Side-chain replacements in an antibody Fv against Moritella aminopeptidase N

The target was aminopeptidase N from Moritella, possibly a single domain of it: MNWTLATQQATDNILMLEHEAVSFENFMTLAPKLVTLLGARVCDKNWGADRHAWMLEYKDINLLFEFEDYTCSAWLAVTREEDQGILAEIATKLA

The starting Fv, with its heavy chain (HC) and light chain (LC) each numbered sequentially, was: VH: QVQLVQSGAEVKKPGSSVKVSCKASGGTFTYYHIHWVRQAPGQGLEWIGRIYPRDGNTNYNQKFKGRATITADKSTSTAYMELSSLRSEDTAVYYCARLFNPGIRQLFYWGQGTLVTVSS VL: QIQLTQSPSSLSASVGDRVTITCSASSSVSLLYWYQQKPGKAPKAWIYYANILQSGVPSRFSGSGSGTDYTLTISSLQPEDFATYYCQQDYFGPWTFGGGTKVEIK

All structures and binding effects described here were predicted by computation, not measured.

HC G103Q was predicted to be unfavorable for binding. In CDR-H3, the backbone of Gly103 had hydrogen-bonded to target Arg51, whereas the mutant could not be placed reliably on the target. The loop may have needed glycine's flexibility or small size.

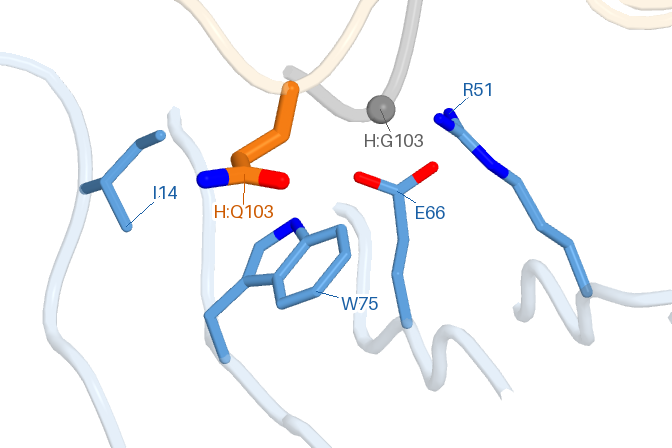
HC G103Q, with the old residue in gray, the new one in orange, and target Ile14, Arg51, Glu66 and Trp75 in blue. The close-ups each come from a single predicted structure, whose polar contacts are dashed; the text follows the consensus of the predictions, so the two can differ.

The HC F100R mutant, set against the baseline (still the starting Fv), was a weaker predicted binder. Phe100 in CDR-H3 had rested against target Val78, Thr79, Arg80 and Glu81, with a backbone hydrogen bond to target Asn13. Arginine gave no dependable binding geometry, perhaps because it traded a flat packing surface for a positive charge near target Arg80.

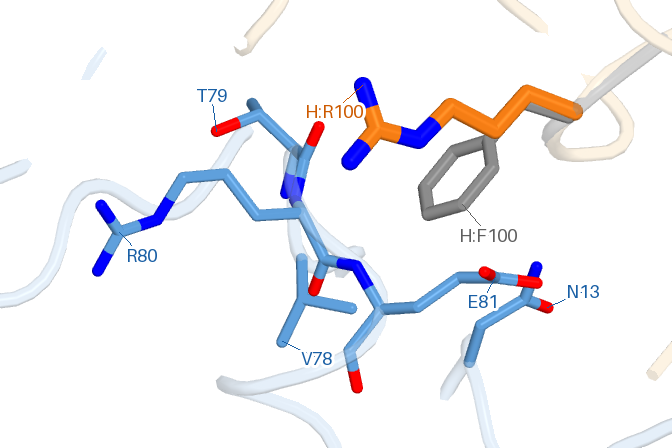
HC F100R overlaid on the baseline pose, with target Asn13 and Val78 through Glu81.

Taken on its own, LC Y91M appeared binding-neutral in the model. Tyr91 in CDR-L3 had leaned on target Ala49, while methionine found no lasting partner. New contacts from HC Ile104 to target Thr79 and LC Leu31 to target Asn46 may have compensated. Tyrosine stayed.

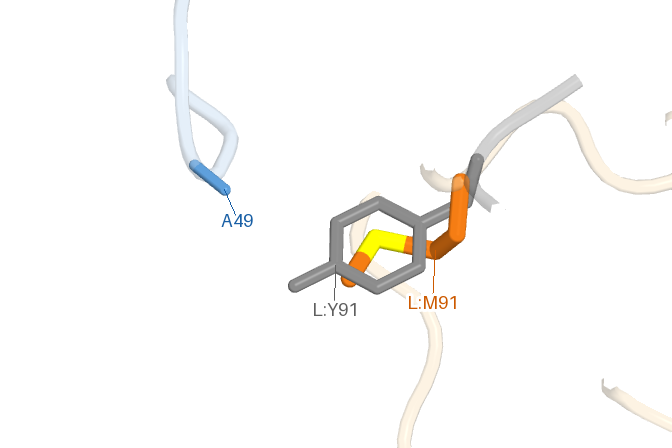
LC Y91M beside target Ala49.

Relative to the baseline, HC N101Y was predicted to disfavor complex formation. Asn101 in CDR-H3 had packed against target Ala77 and hydrogen-bonded to the backbone of target Val78. The mutant's placement was uncertain, but a large ring probably could not reproduce that short polar link.

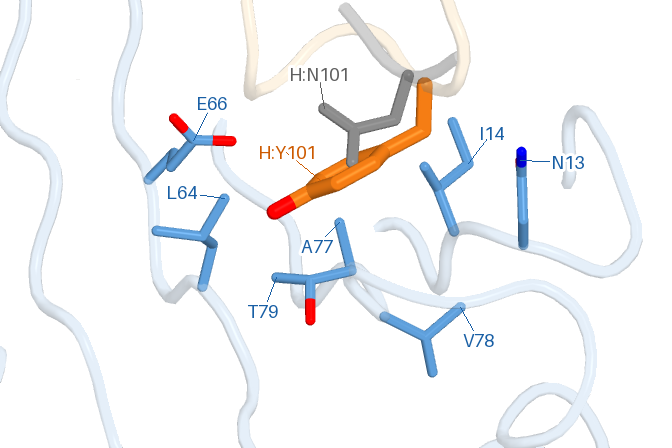
HC N101Y overlaid on the baseline pose, near target Asn13, Ile14, Ala77 and Val78.

The computed affinity of HC N101F came out behind the baseline. Again no trustworthy complex emerged. Phenylalanine's side chain had no way to replace the amide's hydrogen bond to target Val78, which plausibly contributed.

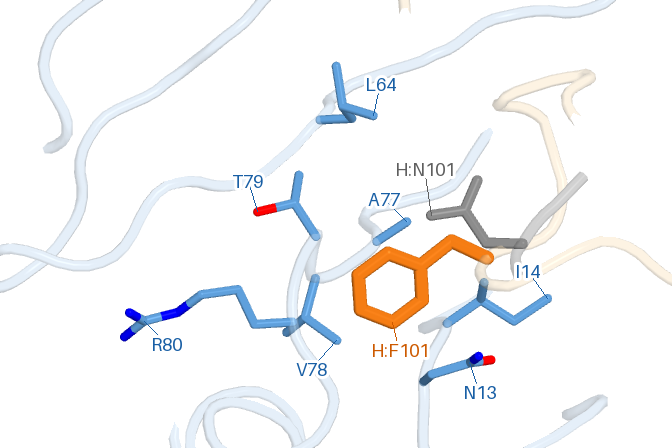
HC N101F overlaid on the baseline pose, near target Leu64, Ala77, Val78 and Thr79.

HC N101L was also unfavorable for modelled binding, and its contacts could not be assigned with confidence. Since leucine is much closer to asparagine in size, this suggested that losing the polar link to target Val78 mattered beyond any effect of bulk.

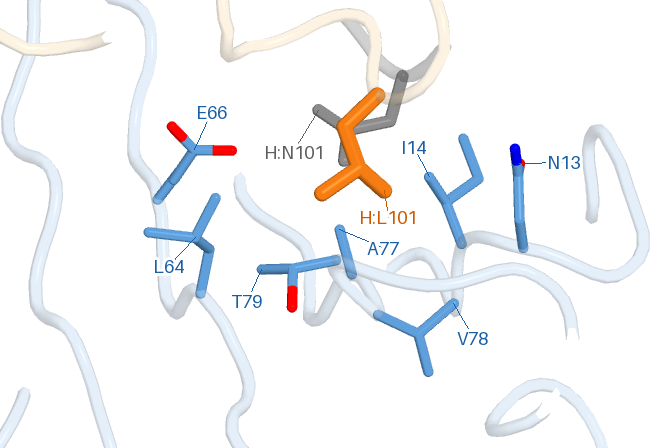
HC N101L overlaid on the baseline pose, near target Ile14, Leu64, Ala77 and Val78.

The HC R105E mutant was predicted to bind more weakly than the baseline. Arg105 in CDR-H3 had lain against target Arg51, despite their like charges, and formed a salt bridge with target Glu68. Glutamate yielded no convincing pose. Replacing attraction to Glu68 with repulsion likely outweighed any benefit near Arg51.

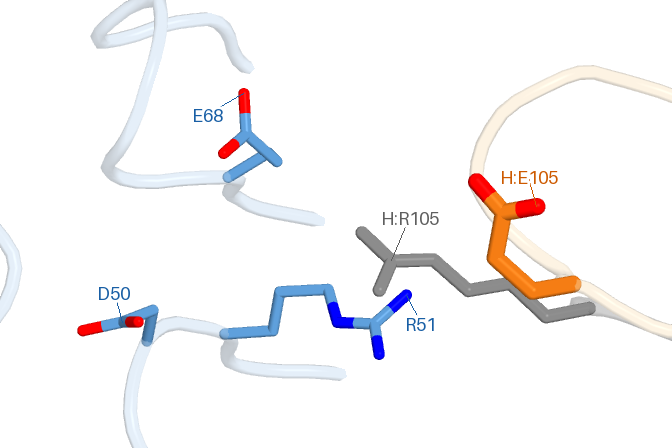
HC R105E with target Asp50, Arg51 and Glu68.

On its own, HC Y31S appeared to favor predicted binding, and it became the baseline. Tyr31 in CDR-H1 had packed against target Ala10, whereas serine only grazed target Thr11. Elsewhere, HC Phe100 gained packing with target Asn13, as did LC Leu31 with target Trp47 and Gly48, while HC Asn101 lost its packing with target Ala77 and HC Arg105 with target Arg51. The local contacts did not explain the gain, which may have reflected a wider resettling of the interface.

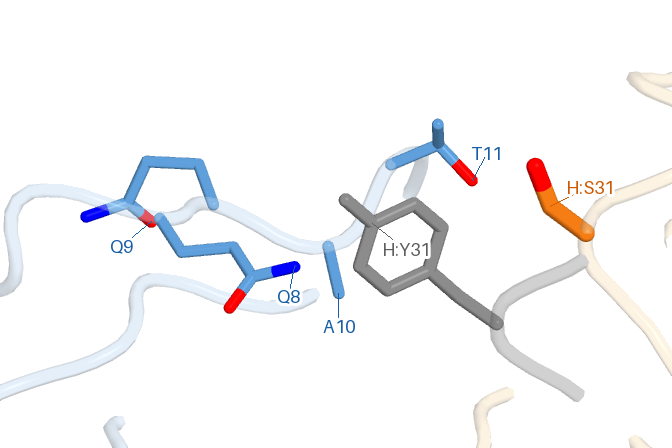
HC Y31S with target Gln8, Gln9, Ala10 and Thr11.

Relative to that baseline, LC I52Y seemed to favor complex formation in the model and was carried forward. Ile52 in CDR-L2 had contacted target Met55. Tyrosine preserved that contact and also reached target Asp44, packing against it and forming a hydrogen bond. The advantage probably came from adding a polar tip while retaining a nonpolar surface.

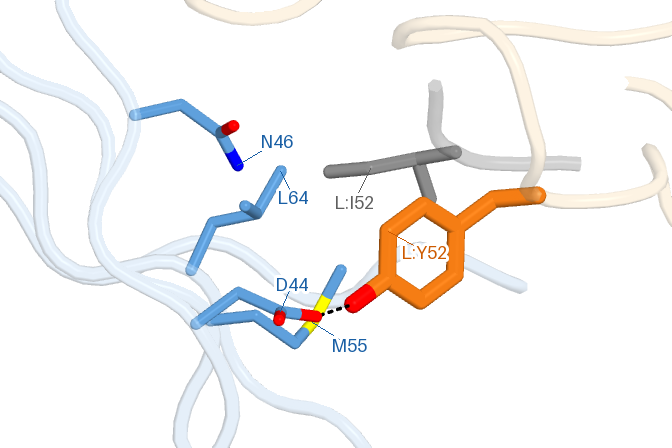
LC I52Y with target Asp44, Asn46, Met55 and Leu64.

The predicted affinity of LC Y91V came out even with the baseline. Valine gave up tyrosine's contact with target Ala49 and merely brushed target Arg51. Together with the methionine mutant, this implied that the ring contributed little, though Tyr91 was retained.

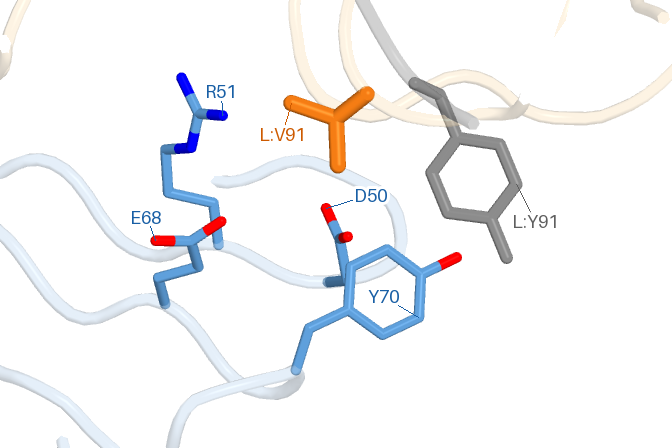
LC Y91V with the baseline overlaid on the mutant's pose, near target Asp50, Arg51, Glu68 and Tyr70.

HC S31F was neutral for computed binding, so serine remained. Serine had lightly touched target Ala10 and Thr11, while phenylalanine packed against target Ala10 and Met16. HC Thr28 gained a hydrogen bond to target Thr11, and HC Tyr32 shifted its packing from Thr11 to target Asp12, also bonding to that residue's backbone. The added contacts brought no net benefit. Because phenylalanine matched serine, ring size alone could not explain why tyrosine had fared worse here.

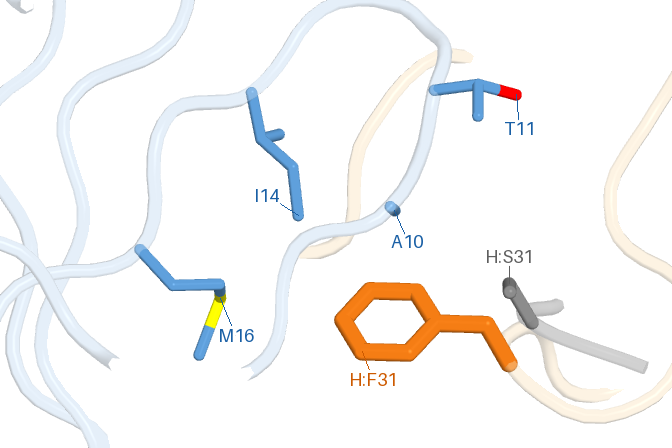
HC S31F with target Ala10, Thr11, Ile14 and Met16.

The LC S30G mutant was modelled as an equivalent binder to the baseline and was not adopted. Ser30 in CDR-L1 had skimmed target Trp47 and Gly48, and glycine kept only a faint contact with Trp47. There was apparently little to lose.

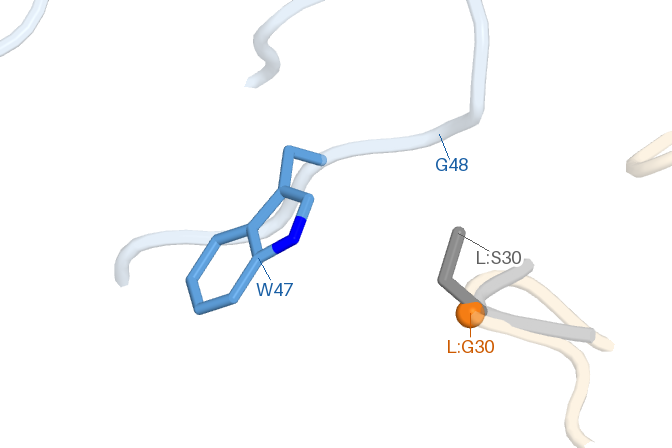
LC S30G with target Trp47 and Gly48.

Taken alone, LC N51K appeared to favor predicted binding by a large margin, and it joined HC Y31S and LC I52Y in the baseline. Asn51 in CDR-L2 had made no consistent target contact, but lysine formed a salt bridge with target Asp44. Its length and positive charge presumably let it engage the same acidic residue that LC Tyr52 had reached.

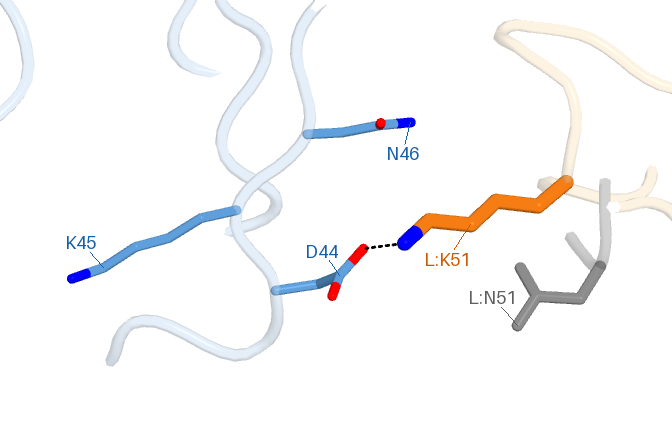
LC N51K with target Asp44, Lys45 and Asn46.

Against the updated baseline, HC N101I seemed to disfavor the modelled complex. Asparagine had been nestled against target Asn13 and Ile14, still bonded to the Val78 backbone. Isoleucine made only glancing contacts with target Asn13, Leu64, Ala77 and Val78. Some packing appeared elsewhere, but HC Pro102 lost contact with target Thr11, and the backbone hydrogen bonds from HC Phe100 to target Asn13 and LC Val29 to target Ala49 disappeared. As with tyrosine, phenylalanine and leucine, the missing amide was a likely cause.

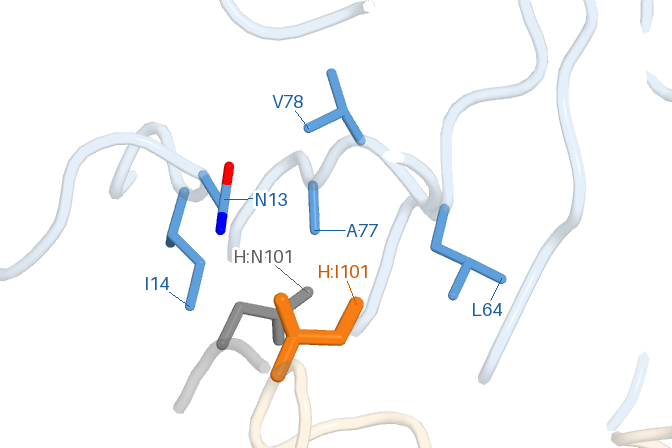
HC N101I with target Asn13, Ile14, Leu64, Ala77 and Val78.

The expected affinity of LC K51T fell behind the baseline. The salt bridge to target Asp44 gave way to a marginal contact with target Asn46, and LC Val29 lost its backbone bond to target Ala49. Threonine, like asparagine, was short and uncharged, supporting the idea that this position benefited from reach and charge.

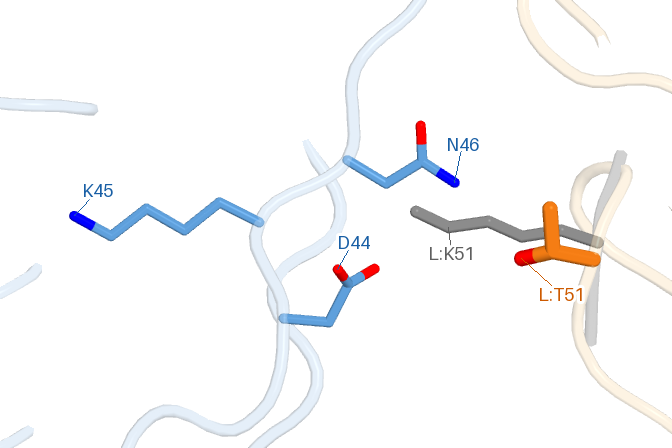
LC K51T with target Asp44, Lys45 and Asn46.

HC Y32W was computed to be unfavorable for binding. Tyr32 in CDR-H1 had sat against target Thr11, whereas tryptophan held no stable contact. CDR-H3 gained interactions, including a salt bridge from HC Arg105 to target Asp50, but lost packing with target Asn13 and Thr11. The bond between LC Val29 and target Ala49 also went. The larger ring may have fitted poorly beside the target loop carrying Thr11.

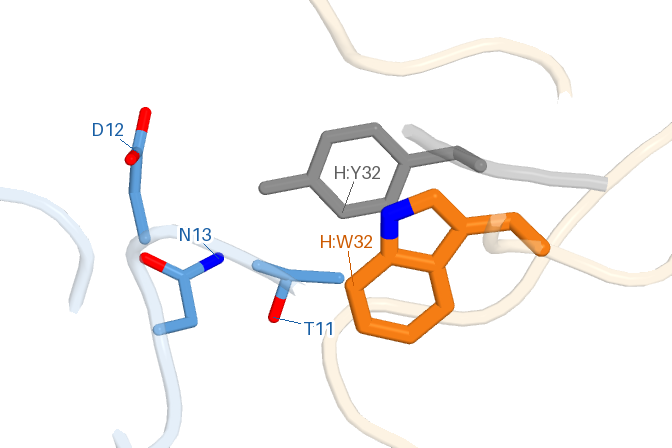
HC Y32W with target Thr11, Asp12 and Asn13.

The HC R54N mutant was predicted to bind about as well as the baseline, which stayed unchanged. Arg54 in CDR-H2 had scarcely reached target Ala10, and asparagine had no persistent partner. HC Tyr32 gained a hydrogen bond to target Asp12 while LC Val29 lost its bond to target Ala49. The position looked peripheral.

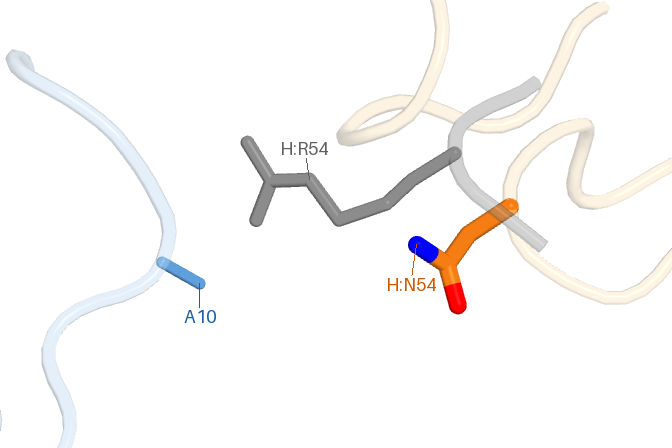
HC R54N beside target Ala10.

The best design overall carried HC Y31S, LC N51K and LC I52Y. It was predicted to bind far better than the starting Fv, with a confidently modelled interface.

Its sequence was: VH: QVQLVQSGAEVKKPGSSVKVSCKASGGTFTSYHIHWVRQAPGQGLEWIGRIYPRDGNTNYNQKFKGRATITADKSTSTAYMELSSLRSEDTAVYYCARLFNPGIRQLFYWGQGTLVTVSS VL: QIQLTQSPSSLSASVGDRVTITCSASSSVSLLYWYQQKPGKAPKAWIYYAKYLQSGVPSRFSGSGSGTDYTLTISSLQPEDFATYYCQQDYFGPWTFGGGTKVEIK

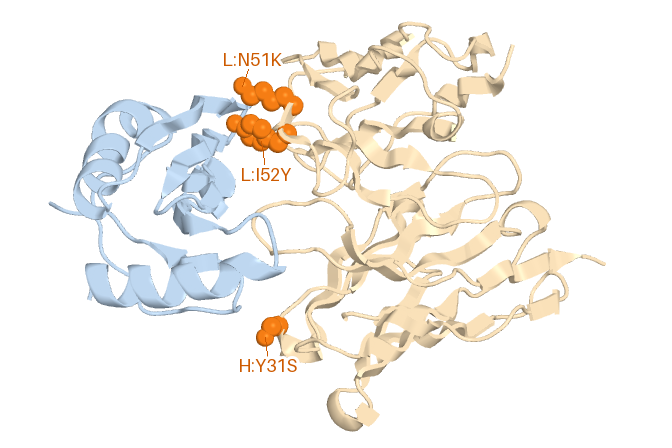
The whole final complex, with the target in pale blue, the Fv in pale orange and the side chains that differed from the start as orange spheres.

For this target, the predictions favored a CDR-H3 with aromatic HC Phe100 against target Val78 through Glu81, the small amide of HC Asn101 bonded to the Val78 backbone, glycine at HC 103, and positive HC Arg105 paired with target Glu68. In CDR-L2 they favored engaging target Asp44 with both a long cationic side chain, LC Lys51, and a hydrogen-bonding aromatic, LC Tyr52, which also covered target Met55. LC Tyr33 and Asp90 held target Arg51, and LC Tyr49 bonded to target Glu66, although no mutant tested those positions.

The models were more permissive at LC 30, LC 91 and HC 54, and preferred either serine or phenylalanine to tyrosine at HC 31. They argued against hydrophobic or aromatic replacements at HC 101, arginine at HC 100, glutamine at HC 103, charge reversal at HC 105, tryptophan at HC 32, and short neutral side chains at LC 51.